The target is a Fido domain-containing protein from unclassified Elusimicrobiota.

Target sequence: MKYIYPKQIIYLHKRIIENTGGQEGLRDTRLLESAVYRPMATFGGQELYPDIFDKASALIHSLISNHPFFDGNKRTSYESMRIFLRINGYDIEAPDNQKYKFVMDIANHKLNLSDITNWIKHYSVKL

Starting binder: DKLEEIEKAIIAYQYEDENGKLWINIIIGVDEFGFFIDKRIPLEELSEEEAEKFYEIALKLMEKR

The predicted pose of the binder on its target:
């Protein structure tokens, strides 16, 4: 299992803001770290997010919910999750409006983790 | 004109497919919703100059710190 880490996500965010606009900056490093390491969480010696799609779901959900940046949290969260999938052999192939709706639905608390995992599984393709 | 696309990439990184083949992914723009538009290129198809530029700008995905 290959992971994406806070340094890479901070750099990704910087490039997103430079290319799409918005306020630069990280609101709270701890909010970012909490979200980024959530896919590795264990309870009783067992992973809470055992497969790649559970981990991808935990990552995007926690990044959006924790809101670690001043702006660009939705775009950064989606693109971080997509890079996580790609370095582990998967990619998302979804229509652009479905990607936007998905991310907005997460941010608006309309999807639980199971819903998010199912969306990711539905649109994932093996590389 | 791969060198120009690599030089202008917003983000670039390397990955390996299920068969062990190495690829680079380059982000060449954003769509109307602000999501990345990317292009992937087999690493073996890069010239020496293109590979040198890629490694200069690539996101270091193996760093854990």
């Amino acid at each position: 299992m290959k992971y994406i880490y806070p340094k890479q996500i901070i750099y990704l965010h910087k490039r997103i803001i430079e290319n799409t606009g918005g306020q630069e900056g990280l609101r709270d490093t701890r909010l970012l770290e909490s979200a980024v390491y959530r896919p590795m969480a264990t309870f009783g010696g067992q992973e809470l997010y055992p497969d790649i799609f559970d981990k991808a779901s935990a990552l995007i959900h926690s990044l959006i919910s924790n809101h670690p940046f001043f702006d660009g949290n939705k775009r950064t969260s989606y693109e971080s999750m997509r890079i996580f999938l790609r370095i582990n052999g998967y990619d998302i192939e979804a229509p652009d409006n479905q990607k936007y709706k998905f991310v907005m639905d997460i941010a608006n608390h309309k999807l639980n983790l199971s819903d998010i995992t199912n969306w990711i599984k539905h649109y994932s393709v093996k590389l | 004109d791969k060198l120009e696309e690599i030089e202008k990439a917003i983000i670039a990184y390397q990955y390996e497919d299920e068969n062990g083949k190495l690829w680079i992914n380059i982000i060449i723009g954003v769509d109307e919703f602000g999501f990345f538009i990317d292009k992937r290129i087999p690493l073996e198809e890069l010239s020496e100059e293109e590979a040198e530029k890629f490694y200069e700008i690539a996101l270091k995905l193996m760093e854990k710190r």

All structures and changes in binding described here are computed predictions, and none has been checked by experiment.

## Met62Phe

In the model, Met62Phe makes the binder stickier toward the target. Met62, in the binder's second helix, has no consistent partner, whereas the phenylalanine rests against target Gln8 and Ile87. Binder Lys60 also picks up a contact with target Tyr11. A rigid ring probably fills this partly nonpolar patch better than flexible methionine does. This mutant becomes the template, the best design so far, on which further mutations are made.

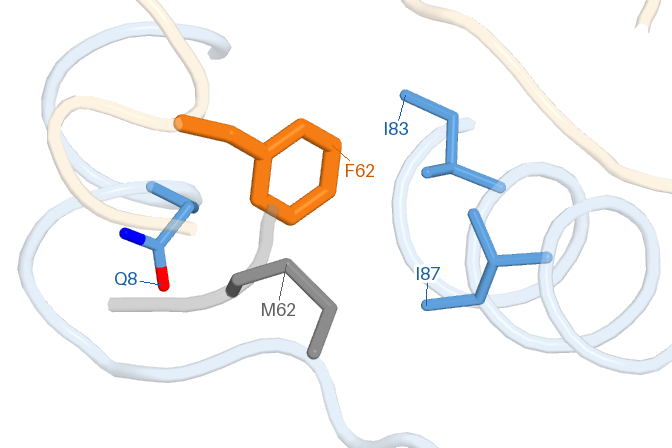
Met62Phe near target Gln8, Ile83 and Ile87, with the old binder laid onto the new pose, the old side chain gray, the new one orange and target residues blue. In every panel, a dashed line is a polar contact in that particular model; some don't hold up in repeat predictions, and the text doesn't count them.

## Leu61Arg

For Leu61Arg, the predicted direction of binding is sharply downward. In the same helix, Leu61 lies against target Gln8 and Tyr11 and hydrogen-bonds to Gln8 through its backbone. Arginine keeps only the Tyr11 contact, and binder Phe35 loses touch with target Arg75. The long, charged side chain seems to seat the helix less well. Leu61 stays.

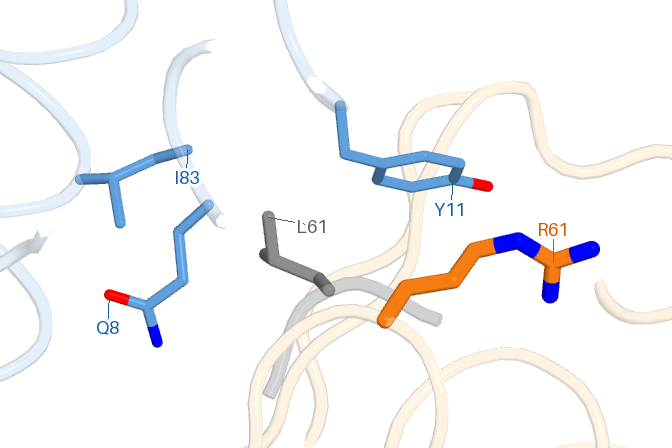
Leu61Arg with target Gln8, Tyr11 and Ile83.

## Phe35Leu

Predicted binding after Phe35Leu is reduced. From the binder's third strand, Phe35 reaches target Arg75, Tyr78, Lys99, Tyr100 and Val103. Leucine is still hydrophobic but falls short of Tyr100 and Val103, which suggests that this pocket needs the length and breadth of the ring. The template keeps phenylalanine.

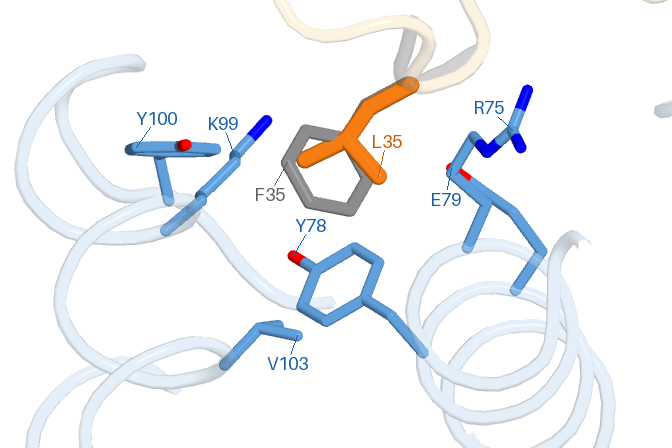
Phe35Leu among target Arg75, Tyr78, Glu79, Lys99, Tyr100 and Val103.

## Asp31Glu

As modelled, Asp31Glu leaves the binder far less sticky. Asp31, on the second strand, forms a salt bridge with target Lys99 while sitting close to the like charge of target Asp96. With glutamate, the binder cannot be placed reliably on the target. An extra methylene might upset the balance between attraction and repulsion, but there is no trustworthy structure to show it. The mutation is dropped.

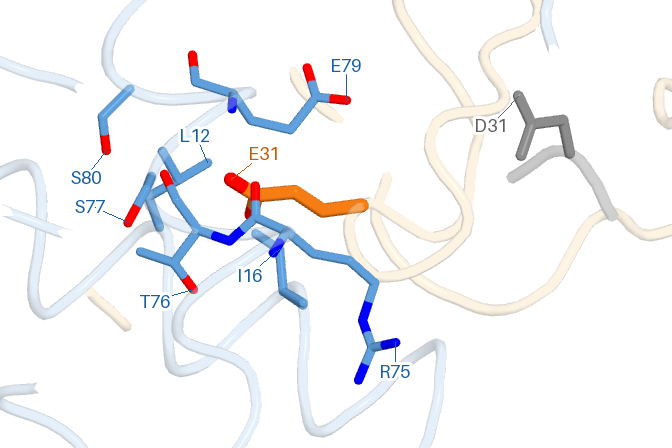
Asp31Glu laid onto the earlier design's pose, with target residues including Leu12, Ile16, Arg75 and Glu79.

## Tyr15Arg

With Tyr15Arg, computed binding heads steeply downward. Tyr15, on the first strand, leans on target Arg86 and Leu127, and arginine retains only Arg86. The binder also loses the contacts from its Tyr13, Glu18 and Lys60 to target Arg86, Lys126 and Tyr11, respectively.

There are gains too: binder Arg40 forms a salt bridge with target Asp91 and touches Leu127, and binder Lys64 meets target Tyr5. These do not compensate, plausibly because an aromatic partner for target Arg86 has become a repelling charge. Tyr15 stays.

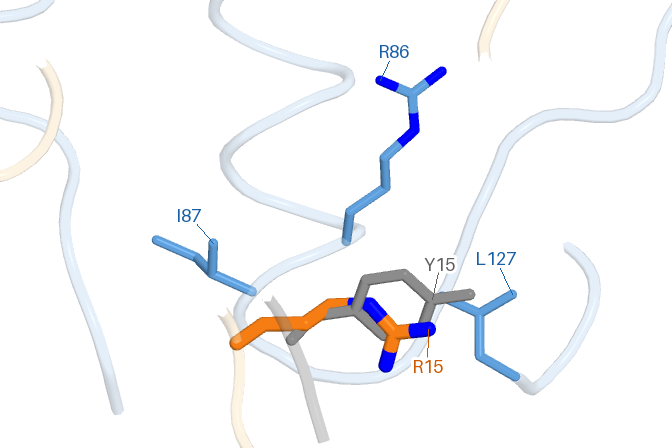
Tyr15Arg with target Arg86, Ile87 and Leu127.

## Phe36Ile

Binding after Phe36Ile is predicted to be greatly reduced. On the third strand, Phe36 covers target Leu12, Ile16 and Glu79, and its backbone hydrogen-bonds to Glu79. The mutant has no dependable bound arrangement and is set aside. Isoleucine is shorter and branches next to the backbone, so hydrophobicity without the ring's shape appears to be insufficient.

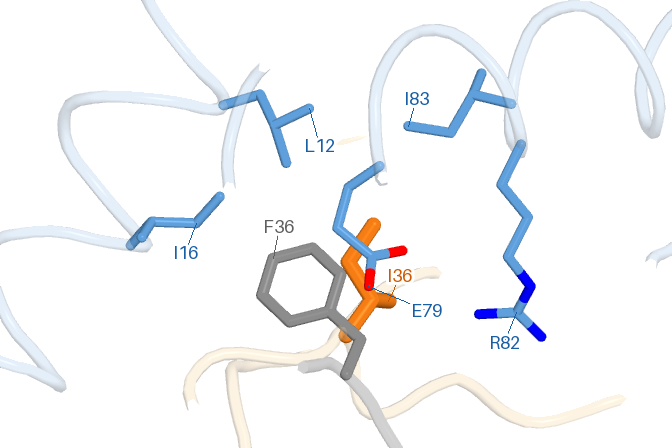
Phe36Ile among target Leu12, Ile16, Glu79, Arg82 and Ile83.

## Ile10Tyr

In the prediction, Ile10Tyr renders the binder much less sticky. Ile10, on the first strand, sits against target Arg15 and Asn19, with a backbone hydrogen bond to Arg15. Where the tyrosine mutant would sit is uncertain. One possibility is that the larger ring keeps the strand from lying close to the target helix. The template is unchanged.

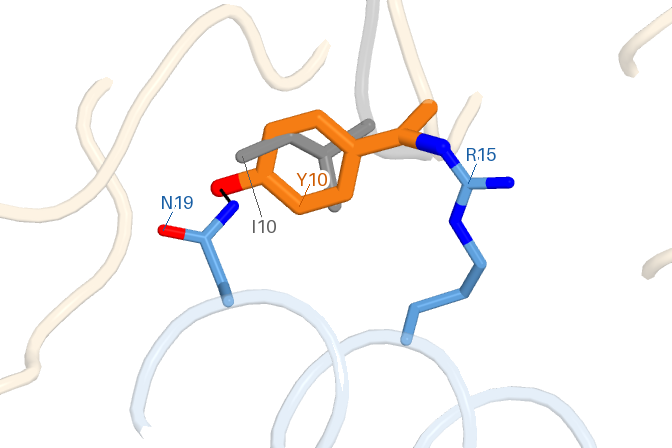
Ile10Tyr beside target Arg15 and Asn19.

## Arg40Lys

For Arg40Lys, predicted binding moves in neither direction to any clear degree. Arg40, on the third strand, is near the like charge of target Arg86, and lysine only grazes that residue. The swap preserves the positive charge and adds no substantial contact, which may be why it matters so little. Arg40 is retained.

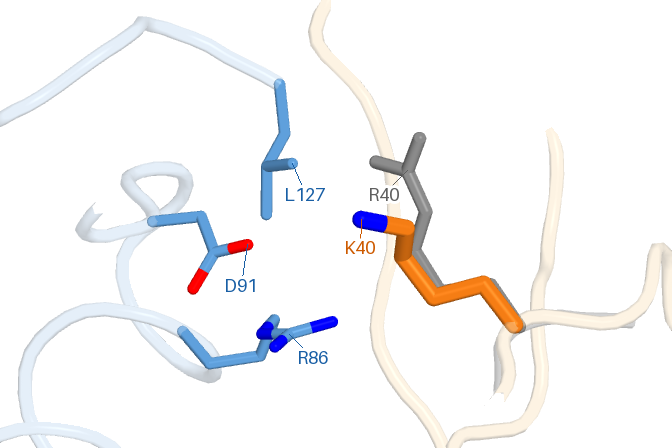
Arg40Lys with target Arg86, Asp91 and Leu127.

## Lys60Met

Expected binding after Lys60Met is lower. Both side chains reach from the second helix to target Tyr11, so the contacts alone do not explain the loss. Methionine can mimic lysine's hydrocarbon stem but lacks its charged tip, which might be useful near an aromatic ring or in contact with water. Lysine stays.

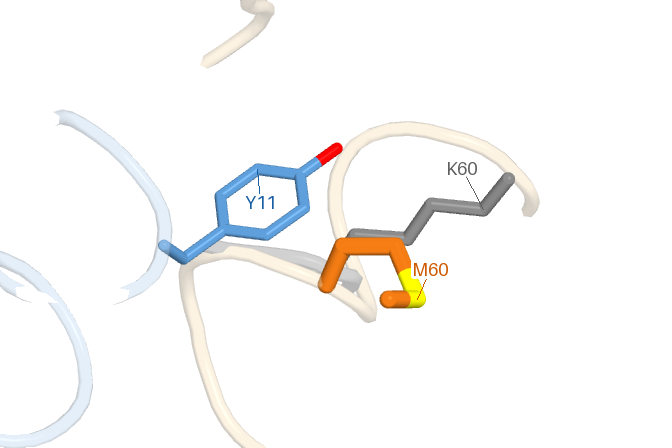
Lys60Met beside target Tyr11.

## Glu16Arg

Glu16Arg makes the modelled binder far less sticky. Neither residue at this first-strand position holds a stable contact with the target, although binder Tyr13 loses its contact with target Ile87. Reversing the charge could disturb the binder's own sheet or its approach to a basic surface, but the contacts leave the cause open. The mutation is not kept.

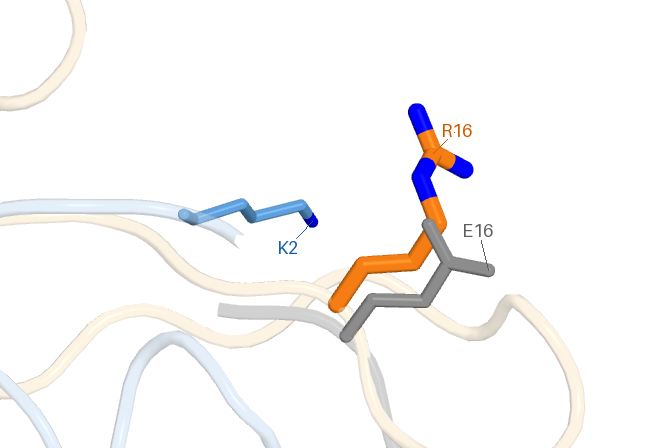
Glu16Arg with target Lys2.

## Glu18Gln

For Glu18Gln, the computed direction of binding is upward. In a binder loop, Glu18 rests on target Lys126 and shares a backbone-to-backbone hydrogen bond with target Leu127. Glutamine keeps that bond and settles against Leu127 instead. Leu127 ends the target chain, so a neutral amide may be more comfortable beside its nonpolar side chain and terminal carboxylate. This mutant becomes the template, carrying both Phe62 and Gln18.

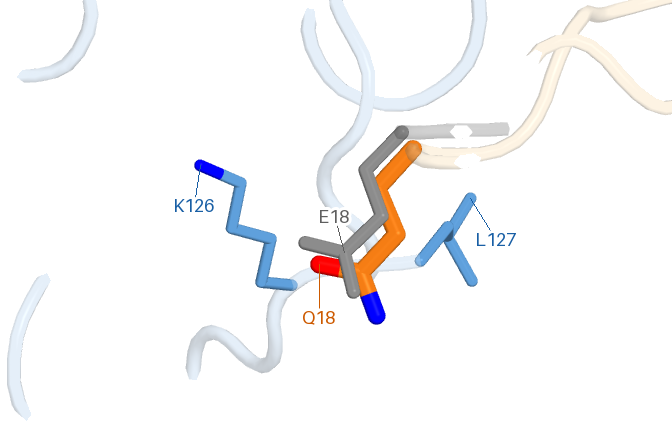
Glu18Gln beside target Lys126 and Leu127.

## Phe36His

Predicted binding after Phe36His is much weaker. Phenylalanine's packing against target Leu12, Ile16 and Glu79 gives way to a complex that cannot be modelled with confidence. Histidine is aromatic, but smaller and more polar. Taken with the isoleucine mutant, this suggests that the site needs a side chain that is both broad and nonpolar. Phe36 stays.

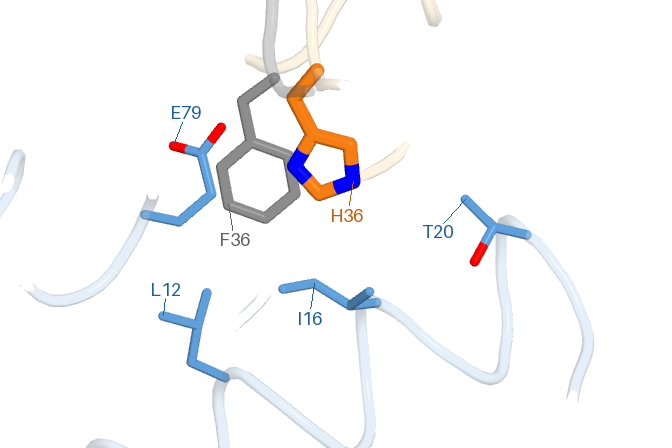
Phe36His among target Leu12, Ile16, Thr20 and Glu79.

## Lys60Ser

In the model, Lys60Ser leaves the binder far less sticky. Serine no longer reaches target Tyr11. Elsewhere, binder Tyr13 comes off target Ile87, and binder Gln18 trades its hydrogen bond and packing with target Leu127 for a contact with Gly89. Since methionine keeps the Tyr11 contact and still costs something, both length and charge may count here. The template keeps Lys60.

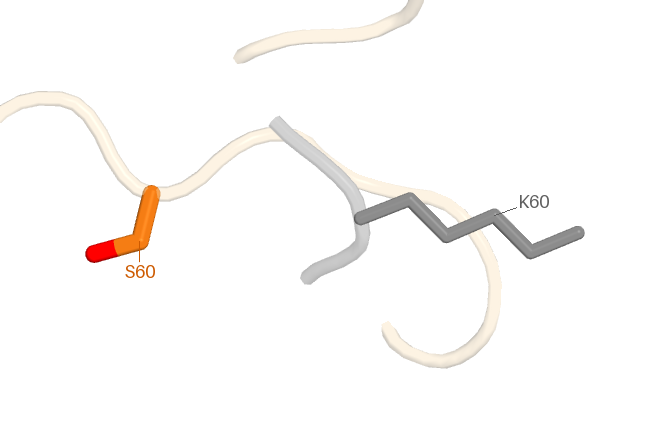
Lys60Ser, with the old binder laid onto the new pose and no target residue close enough to draw.

## Ala9Trp

With Ala9Trp, predicted binding turns sharply downward. This loop position just before the first strand only brushes target Arg15, whichever residue is present. Meanwhile, binder Tyr13 loses target Ile87, and target Gln8 loses both its hydrogen bond to the backbone of binder Leu61 and its contact with binder Phe62. The bulky indole may be displacing neighbouring parts of the binder. It is not carried forward.

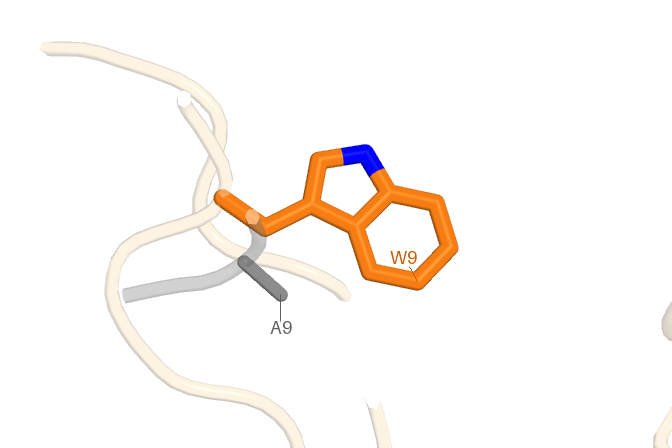
Ala9Trp, with no target residue near enough to be shown.

## Glu63Arg

Computed binding after Glu63Arg is essentially unchanged. Glu63 lies just past the second helix and makes only glancing contact with target Lys7 and Gln8, while arginine finds no regular partner. Tolerance of a charge reversal suggests that this position contributes little to the interface. The template stays as it is.

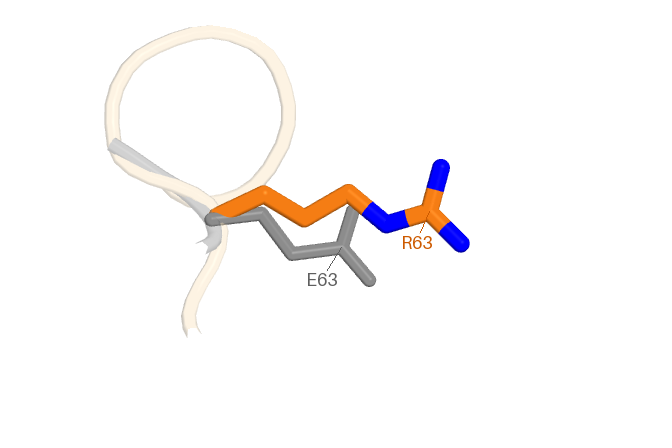
Glu63Arg, with no target residue within drawing range.

## Ala9Val

Ala9Val is predicted to make the binder less sticky. Valine, like alanine, merely skims target Arg15, so the contacts offer no explanation. A loss with valine and a larger one with tryptophan would fit a loop that has little room for bulk. Alanine stays.

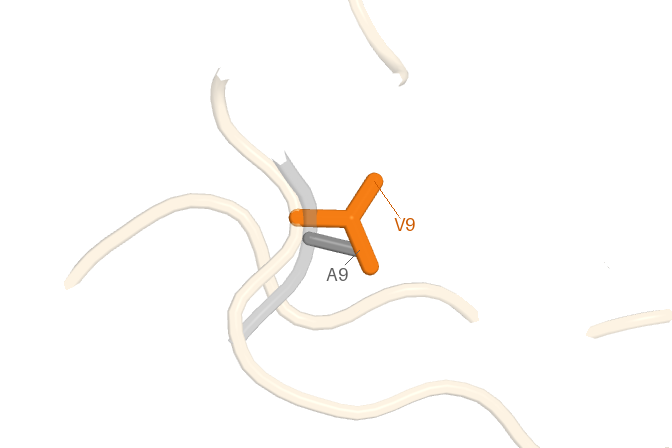
Ala9Val, with no target residue close enough to appear.

## Asp17Pro

For Asp17Pro, the expected direction of binding is steeply downward. Asp17, at the end of the first strand, has only marginal contact with target Leu127, yet the mutant finds no convincing position on the target. Proline removes a backbone NH and restricts the chain's geometry, so it may distort the strand and the adjoining binder Gln18. The mutation is discarded.

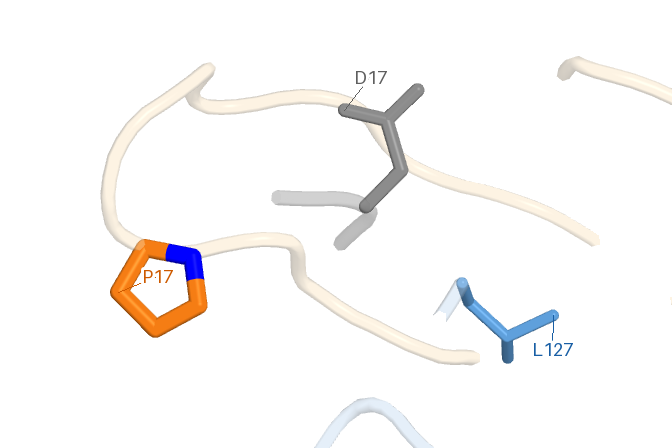
Asp17Pro laid onto the earlier design's pose, beside target Leu127.

## Ile11Gln

Modelled binding after Ile11Gln is greatly reduced. From the first strand, Ile11 nestles among target Tyr11, Leu12 and Arg15. With glutamine, no reliable complex emerges. A likely reason is that a polar amide gives up water on entering this largely nonpolar spot and gets little in return. Ile11 remains.

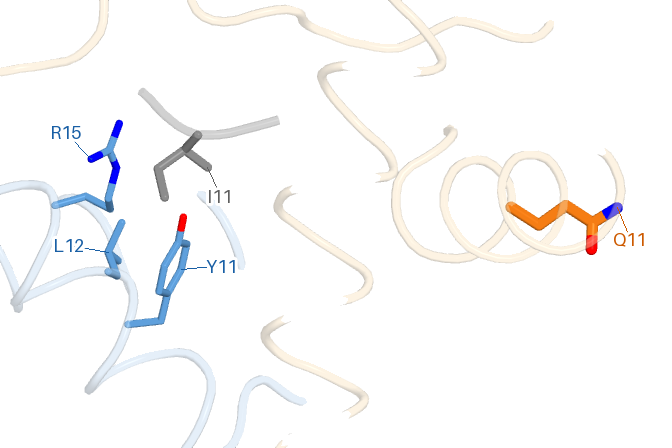
Ile11Gln laid onto the earlier design's pose, with target Tyr11, Leu12 and Arg15.

## Phe62Ser

In the prediction, Phe62Ser renders the binder less sticky. The template's Phe62 touches target Gln8, Ile83 and Ile87, and serine holds none of them. The helix appears to shift: binder Leu59 now meets target Gln8 and Tyr11, binder Lys60 leaves Tyr11, and the backbone hydrogen bond to Gln8 passes from binder Leu61 to Lys60. Binder Tyr13 also loses target Ile87. As with the comparison to methionine, this points to the ring as an anchor for the helix, and Phe62 is kept.

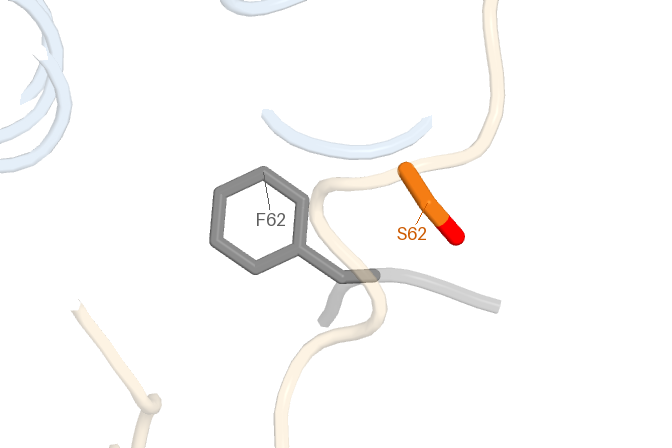
Phe62Ser, with the old binder laid onto the new pose and no target residue near enough to draw.

## What the predictions favor

The best design is the starting binder with Met62Phe and Glu18Gln. It is predicted to bind far better than the start, and its interface is modelled with confidence.

Final binder: DKLEEIEKAIIAYQYEDQNGKLWINIIIGVDEFGFFIDKRIPLEELSEEEAEKFYEIALKLFEKR

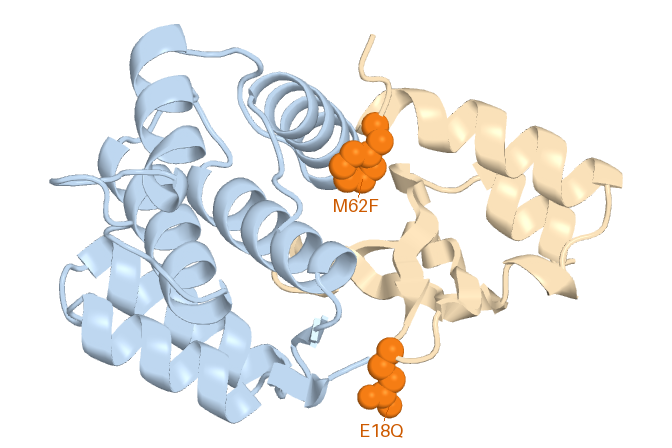
The whole final complex, with the target pale blue, the binder pale orange and the side chains from Met62Phe and Glu18Gln as orange spheres.

Against this target, the predictions favor closely fitted nonpolar side chains laid on its helices. Binder Phe35 spans the pocket around target Tyr78, Tyr100 and Val103, binder Phe36 covers target Leu12 and Ile16, and binder Phe62 meets target Gln8, Ile83 and Ile87. Phenylalanine beats every alternative tried at these positions. Along the target helix bearing Gln8, Tyr11 and Arg15, the preferred binder residues are the branched aliphatics Ile10, Ile11 and Leu61, together with the long, charged Lys60.

Around target Arg86, the favored design supplies aromatic packing from Tyr13 and Tyr15, a hydrogen bond from Asn25 and a salt bridge from Asp38, which also pairs with target Arg82. Of these binder residues, only Tyr15 is tested by mutation. Beside the target's terminal Leu127, neutral glutamine is preferred to glutamate at binder position 18.

The predictions argue against arginine at binder positions 15, 16 and 61, extra bulk at 9 and 10, a polar residue at 11 and proline at 17. Even lengthening Asp31 to glutamate is costly. Binder positions 40 and 63 tolerate the swaps tried, but Ala9, Glu16 and Asp17 are a warning that a residue with little target contact is not necessarily free to change.